# Side-chain swaps in a minibinder for a winged helix-turn-helix regulator

The target is a winged helix-turn-helix transcriptional regulator from Bacteroidota.

Target sequence: MKNKLDQVDFNILSILAEDAQTPYTEVAKTLIISPGTVHTRIKKMREMGLILGASLNLDYTVMGWNFTAFLGIYLTKITLYKQVIENLIKIREVVKVHHVTGKYDIFIKMHTRDSIHYREIYQDAILTVEGIKGVDSFISVEQNLTRHIDLSG

Starting binder: SRLYPAEEVVRMVEEEMGPKFAEIIRHQQEAHRNAKGPMDNLVEFERADGIISVTVRMRKRGSEDWHSVSMATPDPR

Here is the predicted structure of the unmutated complex.
């Protein structure tokens, strides 16, 4: 099935990805289209499930969340994947969860306030998940980049 | 590879990489001890390209299931 998005759609997405609070009239003005066109295209993109909503971009370190870790997880059996994922997503400090190929079965990202907070979550939430055989932890030194994919079309 | 007591691993990491990295290792070891009981510890340092890195591996005594933590920092040497 062919892609339902055209260049106008991509141009609207590019503006709103940088600032989702941009008024539709300003989007229309920038792109030299009517505000009604902007509204119609955004409604289409919501209905197809492309636009899920809007949220703030945050620097968590300003809030005191200064410890980030990646965990590569080995399962006792690959058939336990779903039940392990279901338990991992309940941990509020876990922010990314991936079923991966290669050395690990599951790869996750965590944010905590400090190494003490990390120990508590690791001890009380991660190590208690049934089905985990072992965990390799990689402490993040610095996040150098985070961004959207290229939305230019 | 040689097994080490947890406290000796912390001391080695502090000496080679500093107190912030040693604190992380101590907390990780404490988590495993509290959750699973006494652990065997392995430690490996690597120096390359102006970087010192460490991998600390921990397992419940007698188990084949290892957990690890890896960290790296500019080499002060």
């Amino acid at each position: 099935m062919k892609n339902k998005l055209d260049q106008v759609d991509f141009n609207i997405l590019s503006i709103l990805a940088e600032d989702a609070q941009t008024p539709y009239t300003e989007v229309a003005k920038t792109l030299i289209i009517s505000p009604g066109t902007v509204h119609t295209r955004i409604k289409k993109m919501r209905e197809m499930g492309l636009i899920l909503g809007a949220s703030l971009n945050l620097d968590y370190t300003v809030m005191g969340w200064n410890f980030t870790a990646f965990l590569g997880i080995y399962l006792t059996k690959i058939t336990l994947y779903k039940q392990v994922i279901e338990n991992l997503i309940k941990i509020r400090e876990v922010v990314k969860v991936h079923h991966v190929t290669g050395k690990y079965d599951i790869f996750i990202k965590m944010h905590t306030r400090d190494s003490i907070h990390y120990r508590e979550i690791y001890q009380d939430a991660i190590l208690t998940v049934e089905g985990i055989k072992g965990v390799d932890s990689f402490i993040s030194v610095e996040q150098n980049l985070t961004r959207h994919i290229d939305l230019s079309g | 590879s040689r097994l080490y007591p947890a406290e000796e691993v912390v001391r080695m990491v502090e000496e080679e990489m500093g107190p912030k990295f040693a604190e992380i290792i101590r907390h990780q070891q404490e988590a495993h001890r509290n959750a699973k009981g006494p652990m065997d510890n392995l430690v490996e340092f690597e120096r390359a390209d102006g970087i010192i890195s460490v991998t600390v591996r921990m397992r419940k005594r007698g188990s084949e299931d290892w957990h690890s933590v890896s960290m790296a920092t500019p080499d002060p040497r």

Every structure and effect on binding here is computed, not measured, and reflects how a predictive model judges the interface.

## Leucine in place of His27, methionine in place of Gln28, tyrosine in place of His67

Q: How do these swaps in the binder's second helix and third strand compare with the start?

A: Predicted affinity rises, and this candidate becomes the reference, the design to beat. Leu27 gives up a hydrogen bond to target Ser115 but still rests against Ser115, Ile116 and Arg119. Met28 trades a hydrogen bond to target Ser137 for contact with Tyr118, while Tyr67 newly reaches target Leu127. Added nonpolar contact may outweigh the lost polar links, including binder Glu30's salt bridge to target Arg119.

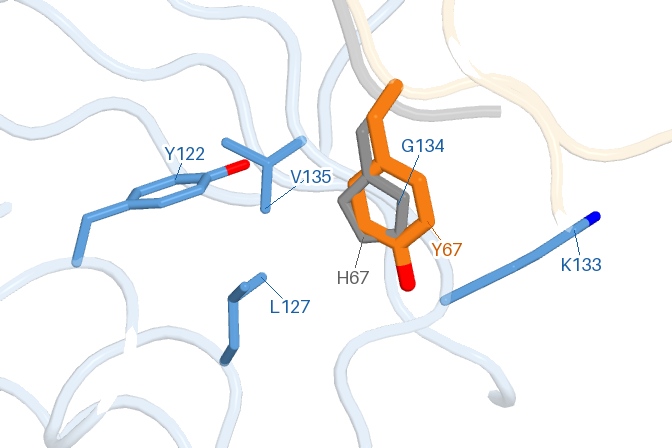
Tyrosine in place of His67 near target Leu127, Gly134 and Val135, with the old side chain gray, the new orange and target residues blue. The close-ups each come from a single predicted structure, whose polar contacts are dashed; a bond that most other predictions lack is treated as absent in the text.

## Asparagine in place of Ala35, glutamine in place of Asp65, leucine in place of Ser68

Q: What does this candidate do to the reference?

A: The modelled interaction gets weaker, with no reliable placement of the binder. In the reference, Ser68 pairs backbones with the target's strand and hydrogen-bonds to target Asp136. Leucine has no hydroxyl for that bond, and asparagine brings polarity to the contact with target Leu127. Either could matter.

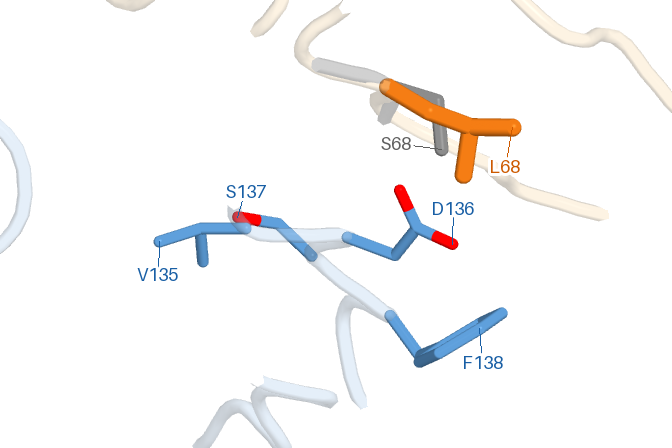
Leucine in place of Ser68 beside target Val135 through Phe138.

## Proline in place of Glu23, tryptophan in place of Tyr67, threonine in place of Ser68

Q: How do these helix and strand swaps fare?

A: Predicted affinity falls sharply, and the pose is uncertain. Glu23 has no lasting target contact, but proline can distort its helix. Tryptophan may also be too large for tyrosine's place against target Leu127, Gly134 and Val135.

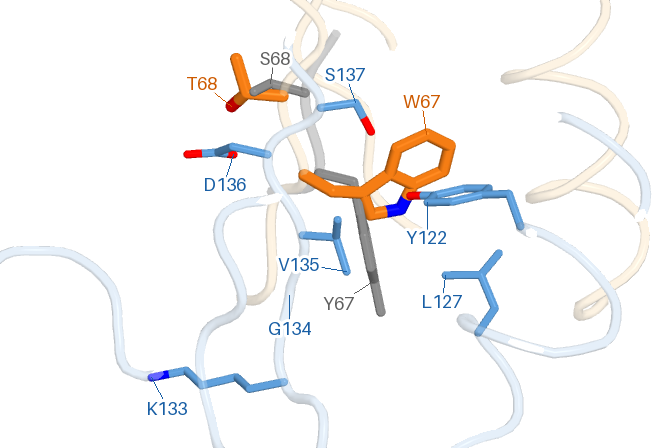
Tryptophan at 67 and threonine at 68, overlaid on the reference pose near target Leu127 and Asp136.

## Lysine in place of Glu30, valine in place of Ala31, glutamine in place of Asp65

Q: What follows from this trio?

A: It is predicted to destabilize the complex greatly, leaving no dependable pose. Ala31 sits against target Arg119 and Gln123, where a branched side chain may not fit. Lysine also puts positive charge near that arginine.

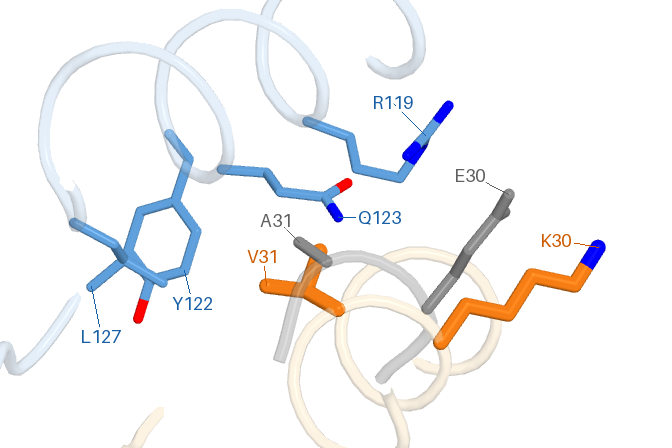
Valine at 31 and lysine at 30 near target Arg119 and Gln123.

## Histidine in place of Glu30 and Ser68, glutamate in place of Asp65, glutamine in place of Ser70

Q: How does the complex respond?

A: Predicted affinity is much lower, and the binder's position is unresolved. Both serines belong to the stretch that pairs with the target's strand, beside target Asp136 and Phe138. Longer side chains might disturb that pairing.

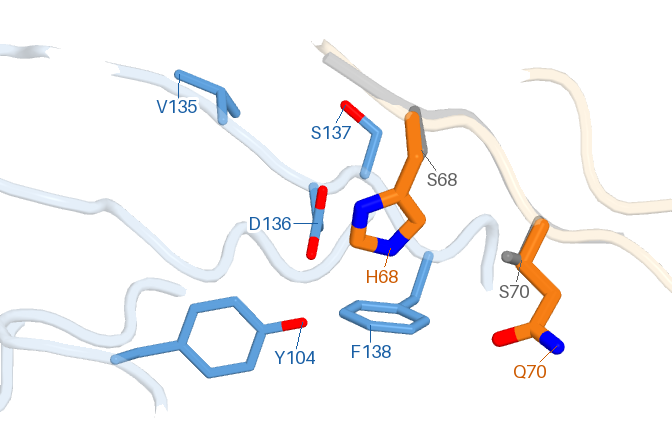
Glutamine at 70 and histidine at 68, overlaid on the reference pose near target Asp136 and Phe138.

## Glycine in place of Leu27, phenylalanine in place of Asn34

Q: What is the effect of these two helix swaps?

A: They are predicted to be harmful. Leucine covers target Ser115, Ile116 and Arg119, whereas glycine only grazes Arg119. Phe34 still meets target Gln123 but cannot keep asparagine's hydrogen bond. Lost packing and glycine's poor support for helices are plausible causes.

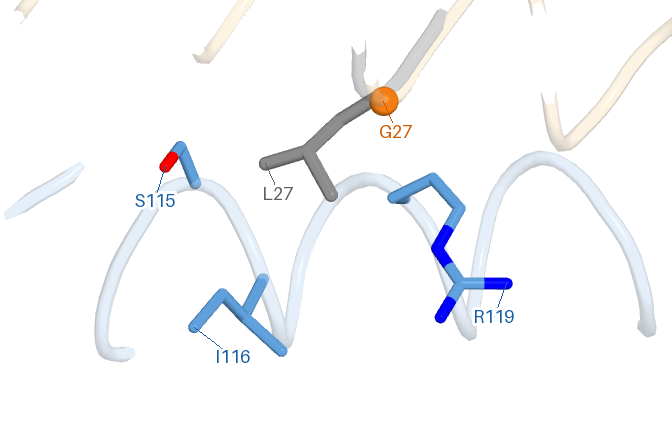
Glycine in place of Leu27 opposite target Ser115, Ile116 and Arg119.

## Isoleucine in place of Leu27 and Met28, asparagine in place of Ser70

Q: Where does this candidate land?

A: The modelled interaction gets far weaker, with no trustworthy pose. Isoleucine is nonpolar but branches close to the backbone, so it may fit poorly where Leu27 meets target Ile116 and Met28 meets target Tyr118 and Tyr122. Asn70's part cannot be separated here.

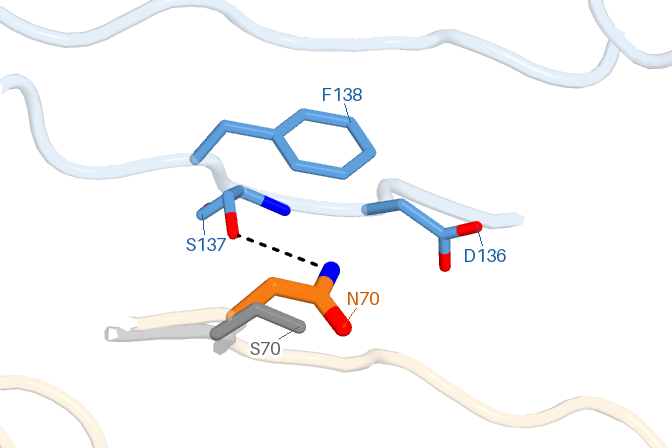
Asparagine in place of Ser70 beside target Asp136, Ser137 and Phe138.

## Glutamine in place of Leu27 and Met28, valine in place of Ala35, histidine in place of Tyr67

Q: What happens with these four together?

A: Predicted affinity drops steeply, and no clear pose emerges. Positions 28 and 67 revert to their starting residues and 27 turns polar, presumably sacrificing nonpolar contact with target Ile116, Tyr118 and Leu127.

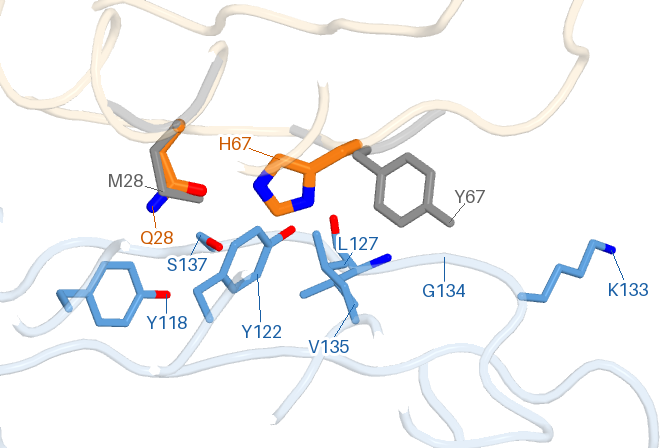
Histidine at 67 and glutamine at 28, overlaid on the reference pose near target Tyr118, Tyr122 and Leu127.

## Asparagine in place of Glu23 and Val69, glutamine in place of Met71

Q: How do these amide side chains fare?

A: They are predicted to be very harmful, and the placement is unreliable. Val69 and Met71 both lie against target Ile139, whose hydrocarbon side chain offers an amide no hydrogen-bond partner.

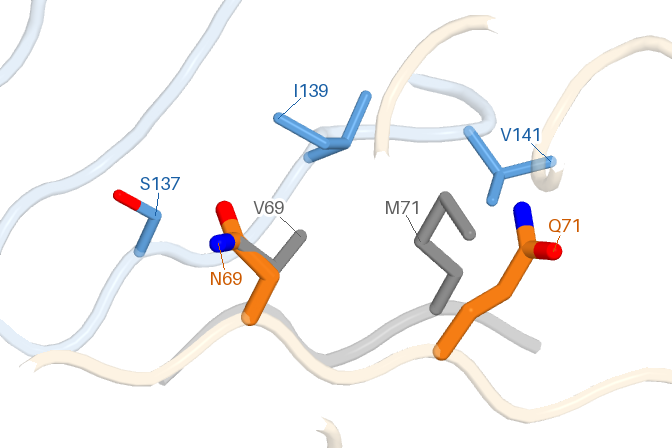
Asparagine at 69 and glutamine at 71 near target Ser137, Ile139 and Val141.

## Arginine in place of Tyr4, lysine in place of Ala35, asparagine in place of Asp65 and Ser70

Q: What comes of swaps across loop, helix and strand?

A: Predicted affinity is higher, and all four pass into the new reference. Asn70 keeps the backbone pairing with target Ser137 and Ile139 and adds a hydrogen bond to Ser137's backbone, perhaps securing the strand. Asn65 still meets target Lys133, while neither Arg4 nor Lys35 holds a target contact. Asn70 also appears in an earlier, much poorer candidate, so its companions evidently matter.

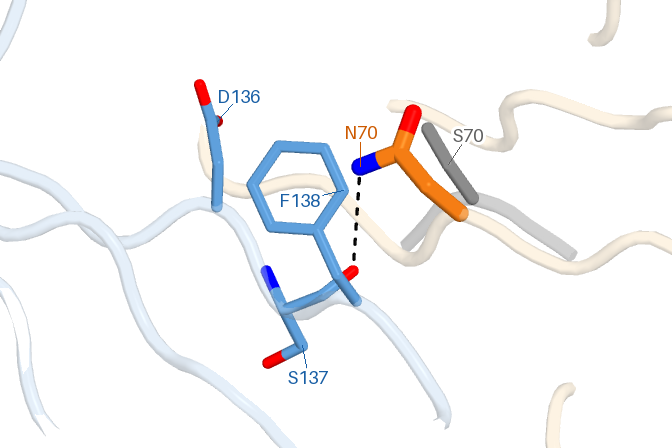
Asparagine in place of Ser70 alongside target Asp136, Ser137 and Phe138.

## Arginine in place of His32, aspartate in place of Tyr67

Q: What do two charged side chains do here?

A: The modelled interaction weakens greatly, and the pose is in doubt. His32 hydrogen-bonds to target Tyr122, and both original rings lean on target Leu127. Charged replacements probably suit this largely nonpolar patch badly.

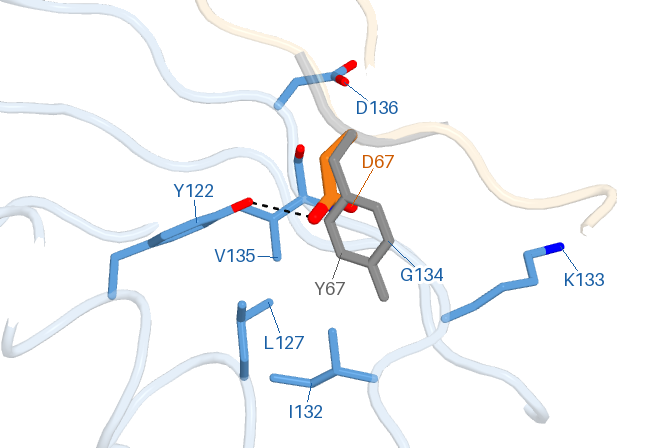
Aspartate in place of Tyr67 near target Tyr122, Leu127 and Val135.

## Aspartate in place of Tyr67, tyrosine in place of Val69, leucine in place of Met71

Q: How does this version of the strand compare?

A: Predicted affinity is far lower, without a credible pose. Aspartate again removes the ring that covers target Leu127, Gly134 and Val135, and Tyr69 may crowd target Ile139.

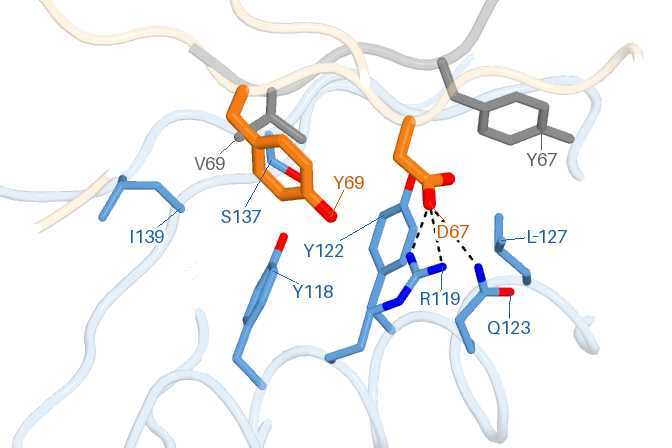
Aspartate at 67 and tyrosine at 69 near target Tyr122, Leu127 and Ile139.

## Glycine in place of His32, tyrosine in place of Asn34, phenylalanine in place of Asn70

Q: What is the result of this combination?

A: It is predicted to destabilize the complex severely, and the binder is not reliably placed. Glycine cannot supply His32's hydrogen bond to target Tyr122, nor can phenylalanine supply Asn70's side-chain bond to target Ser137.

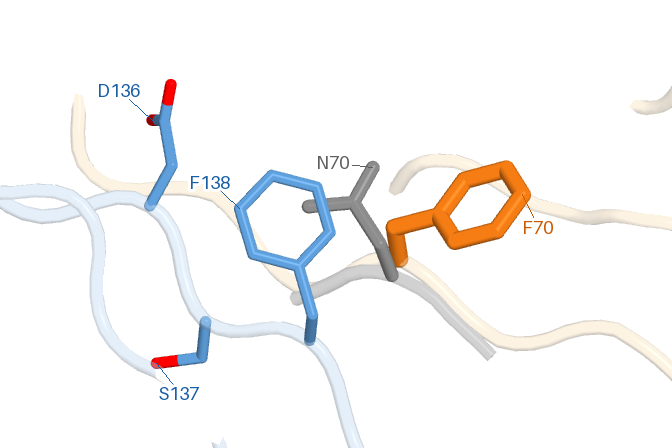
Phenylalanine in place of Asn70 beside target Ser137 and Phe138.

## Phenylalanine in place of Ala31, tyrosine in place of Asn70

Q: How does the interface take two aromatic rings?

A: Predicted affinity plunges, leaving the pose unsettled. Ala31 nestles among target Arg119, Tyr122 and Gln123, probably with little room for a ring. Tyrosine also replaces the compact amide beside the target's strand.

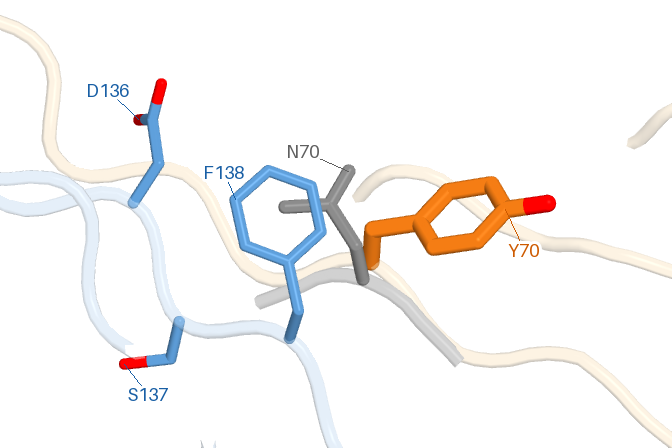
Tyrosine in place of Asn70, overlaid on the reference pose near target Ser137 and Phe138.

## Leucine in place of Ala31, histidine in place of Asn70

Q: What about a different pair at the same sites?

A: The modelled interaction is again much weaker, with an uncertain pose. Valine, phenylalanine and leucine at 31 all accompany large predicted losses, suggesting a tight space, although none is tested alone.

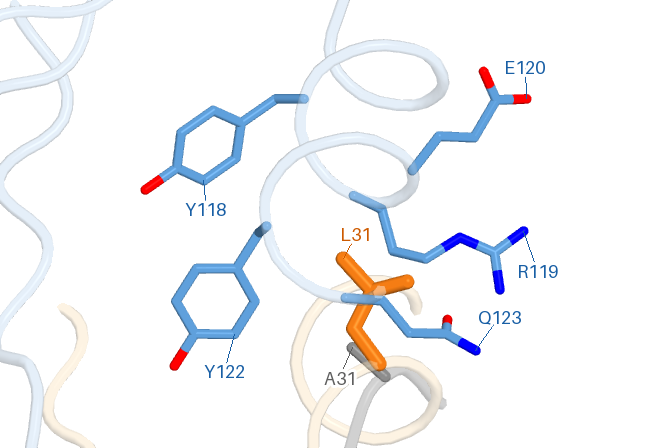
Leucine in place of Ala31, overlaid on the reference pose near target Arg119, Tyr122 and Gln123.

## Tyrosine in place of Leu27 and Lys35

Q: What do two tyrosines on the helix do?

A: Predicted affinity falls. Tyr27 meets the same target residues as leucine, Ser115, Ile116 and Arg119, and position 35 still has no lasting contact. The contacts do not explain the decline.

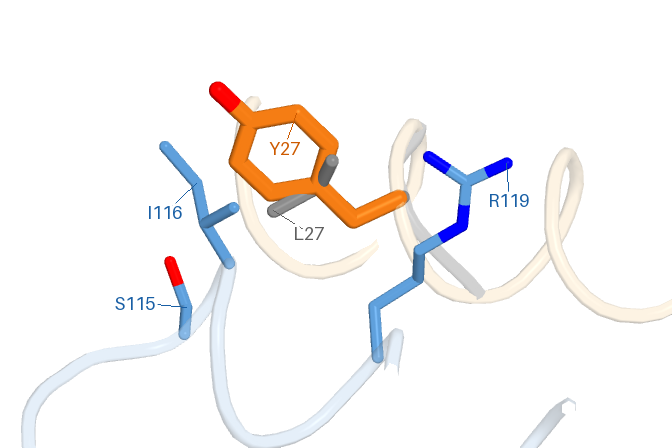
Tyrosine in place of Leu27 near target Ser115, Ile116 and Arg119.

## Valine in place of Asn34, leucine in place of Lys36

Q: How do these swaps at the helix's end fare?

A: They are predicted to be helpful, and both join the reference. Val34 rests on target Gln123, which asparagine only brushes. Leu36 makes no lasting contact, but neighbouring Lys35 now reaches target Gln123 and Leu127, while His32 leaves Leu127. The helix end may be seated better.

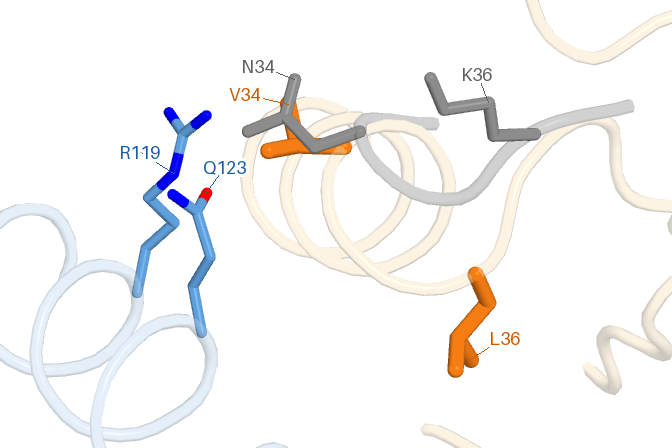
Valine at 34 and leucine at 36, with target Arg119 and Gln123.

## Alanine in place of Val34, phenylalanine in place of Tyr67, tyrosine in place of Ala72

Q: What does this candidate change?

A: Predicted affinity is much lower. Ala34 nearly loses target Gln123, and Ala31 loses target Tyr122. However, Phe67 keeps tyrosine's packing partners and Tyr72 settles against target Val141, so the contacts hardly account for so large a drop.

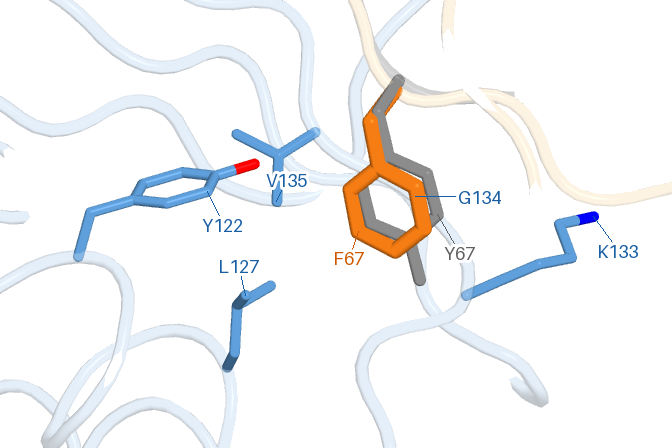
Phenylalanine in place of Tyr67 near target Leu127, Gly134 and Val135.

## Histidine in place of Phe21, valine in place of Ile24, leucine in place of Ile52

Q: What follows from swaps in the second helix and second strand?

A: They are predicted to stabilize the complex and are kept. Val24 preserves contact with the target's Phe67, while positions 21 and 52 have no lasting target contact before or after. The binder's Tyr67 gains a hydrogen bond to target Lys133's backbone, so the benefit may be indirect.

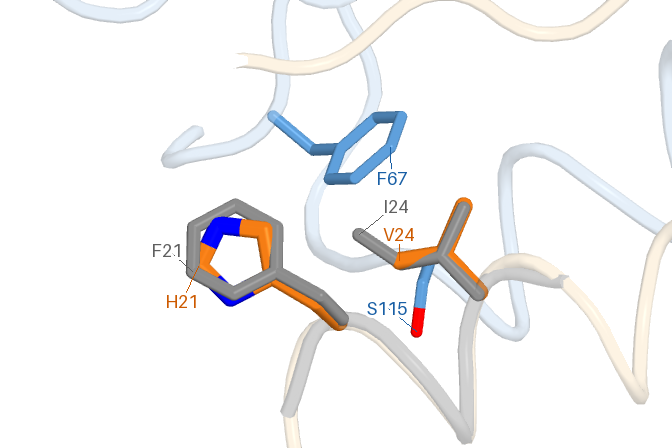
Valine at 24 and histidine at 21, with target Phe67 and Ser115.

## What this target wants from a binder

That last candidate is the best overall, with a confidently modelled interface and predicted affinity far above the start.

Final binder: SRLRPAEEVVRMVEEEMGPKHAEVIRLMQEAHRVKLGPMDNLVEFERADGILSVTVRMRKRGSENWYSVNMATPDPR

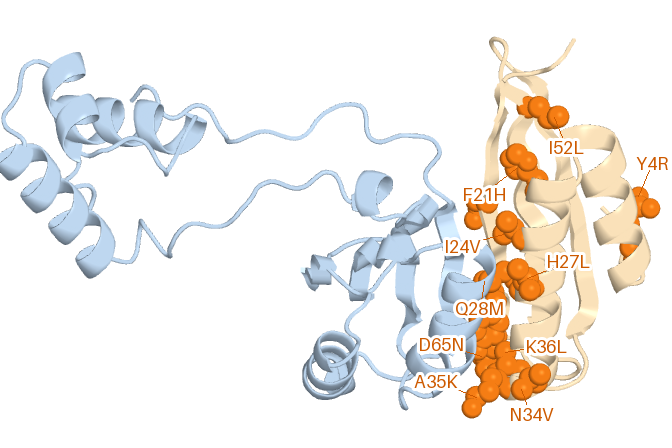
The final complex, with the target pale blue, the binder pale orange and side chains that differ from the start as orange spheres.

The predictions favor a helix and a strand working together, though grouped swaps leave individual contributions uncertain. On the helix, they favor nonpolar Val24, Leu27 and Met28 against target Phe67, Ile116 and Tyr118 respectively. A small Ala31 and a hydrogen-bonding His32 suit target Tyr122, Val34 and Lys35 cover target Gln123, and Glu30 forms a salt bridge with target Arg119.

On the strand, binder positions 66, 68 and 70 pair backbones with target Val135, Ser137 and Ile139. The predictions favor compact polar side chains at 68 and 70, tyrosine at 67 against target Leu127, and nonpolar Met71 against target Ile139. They argue against bulk at 31 and 68, rings at 70, charge at 32 or 67, amides facing target Ile139, and glycine or proline within the helix.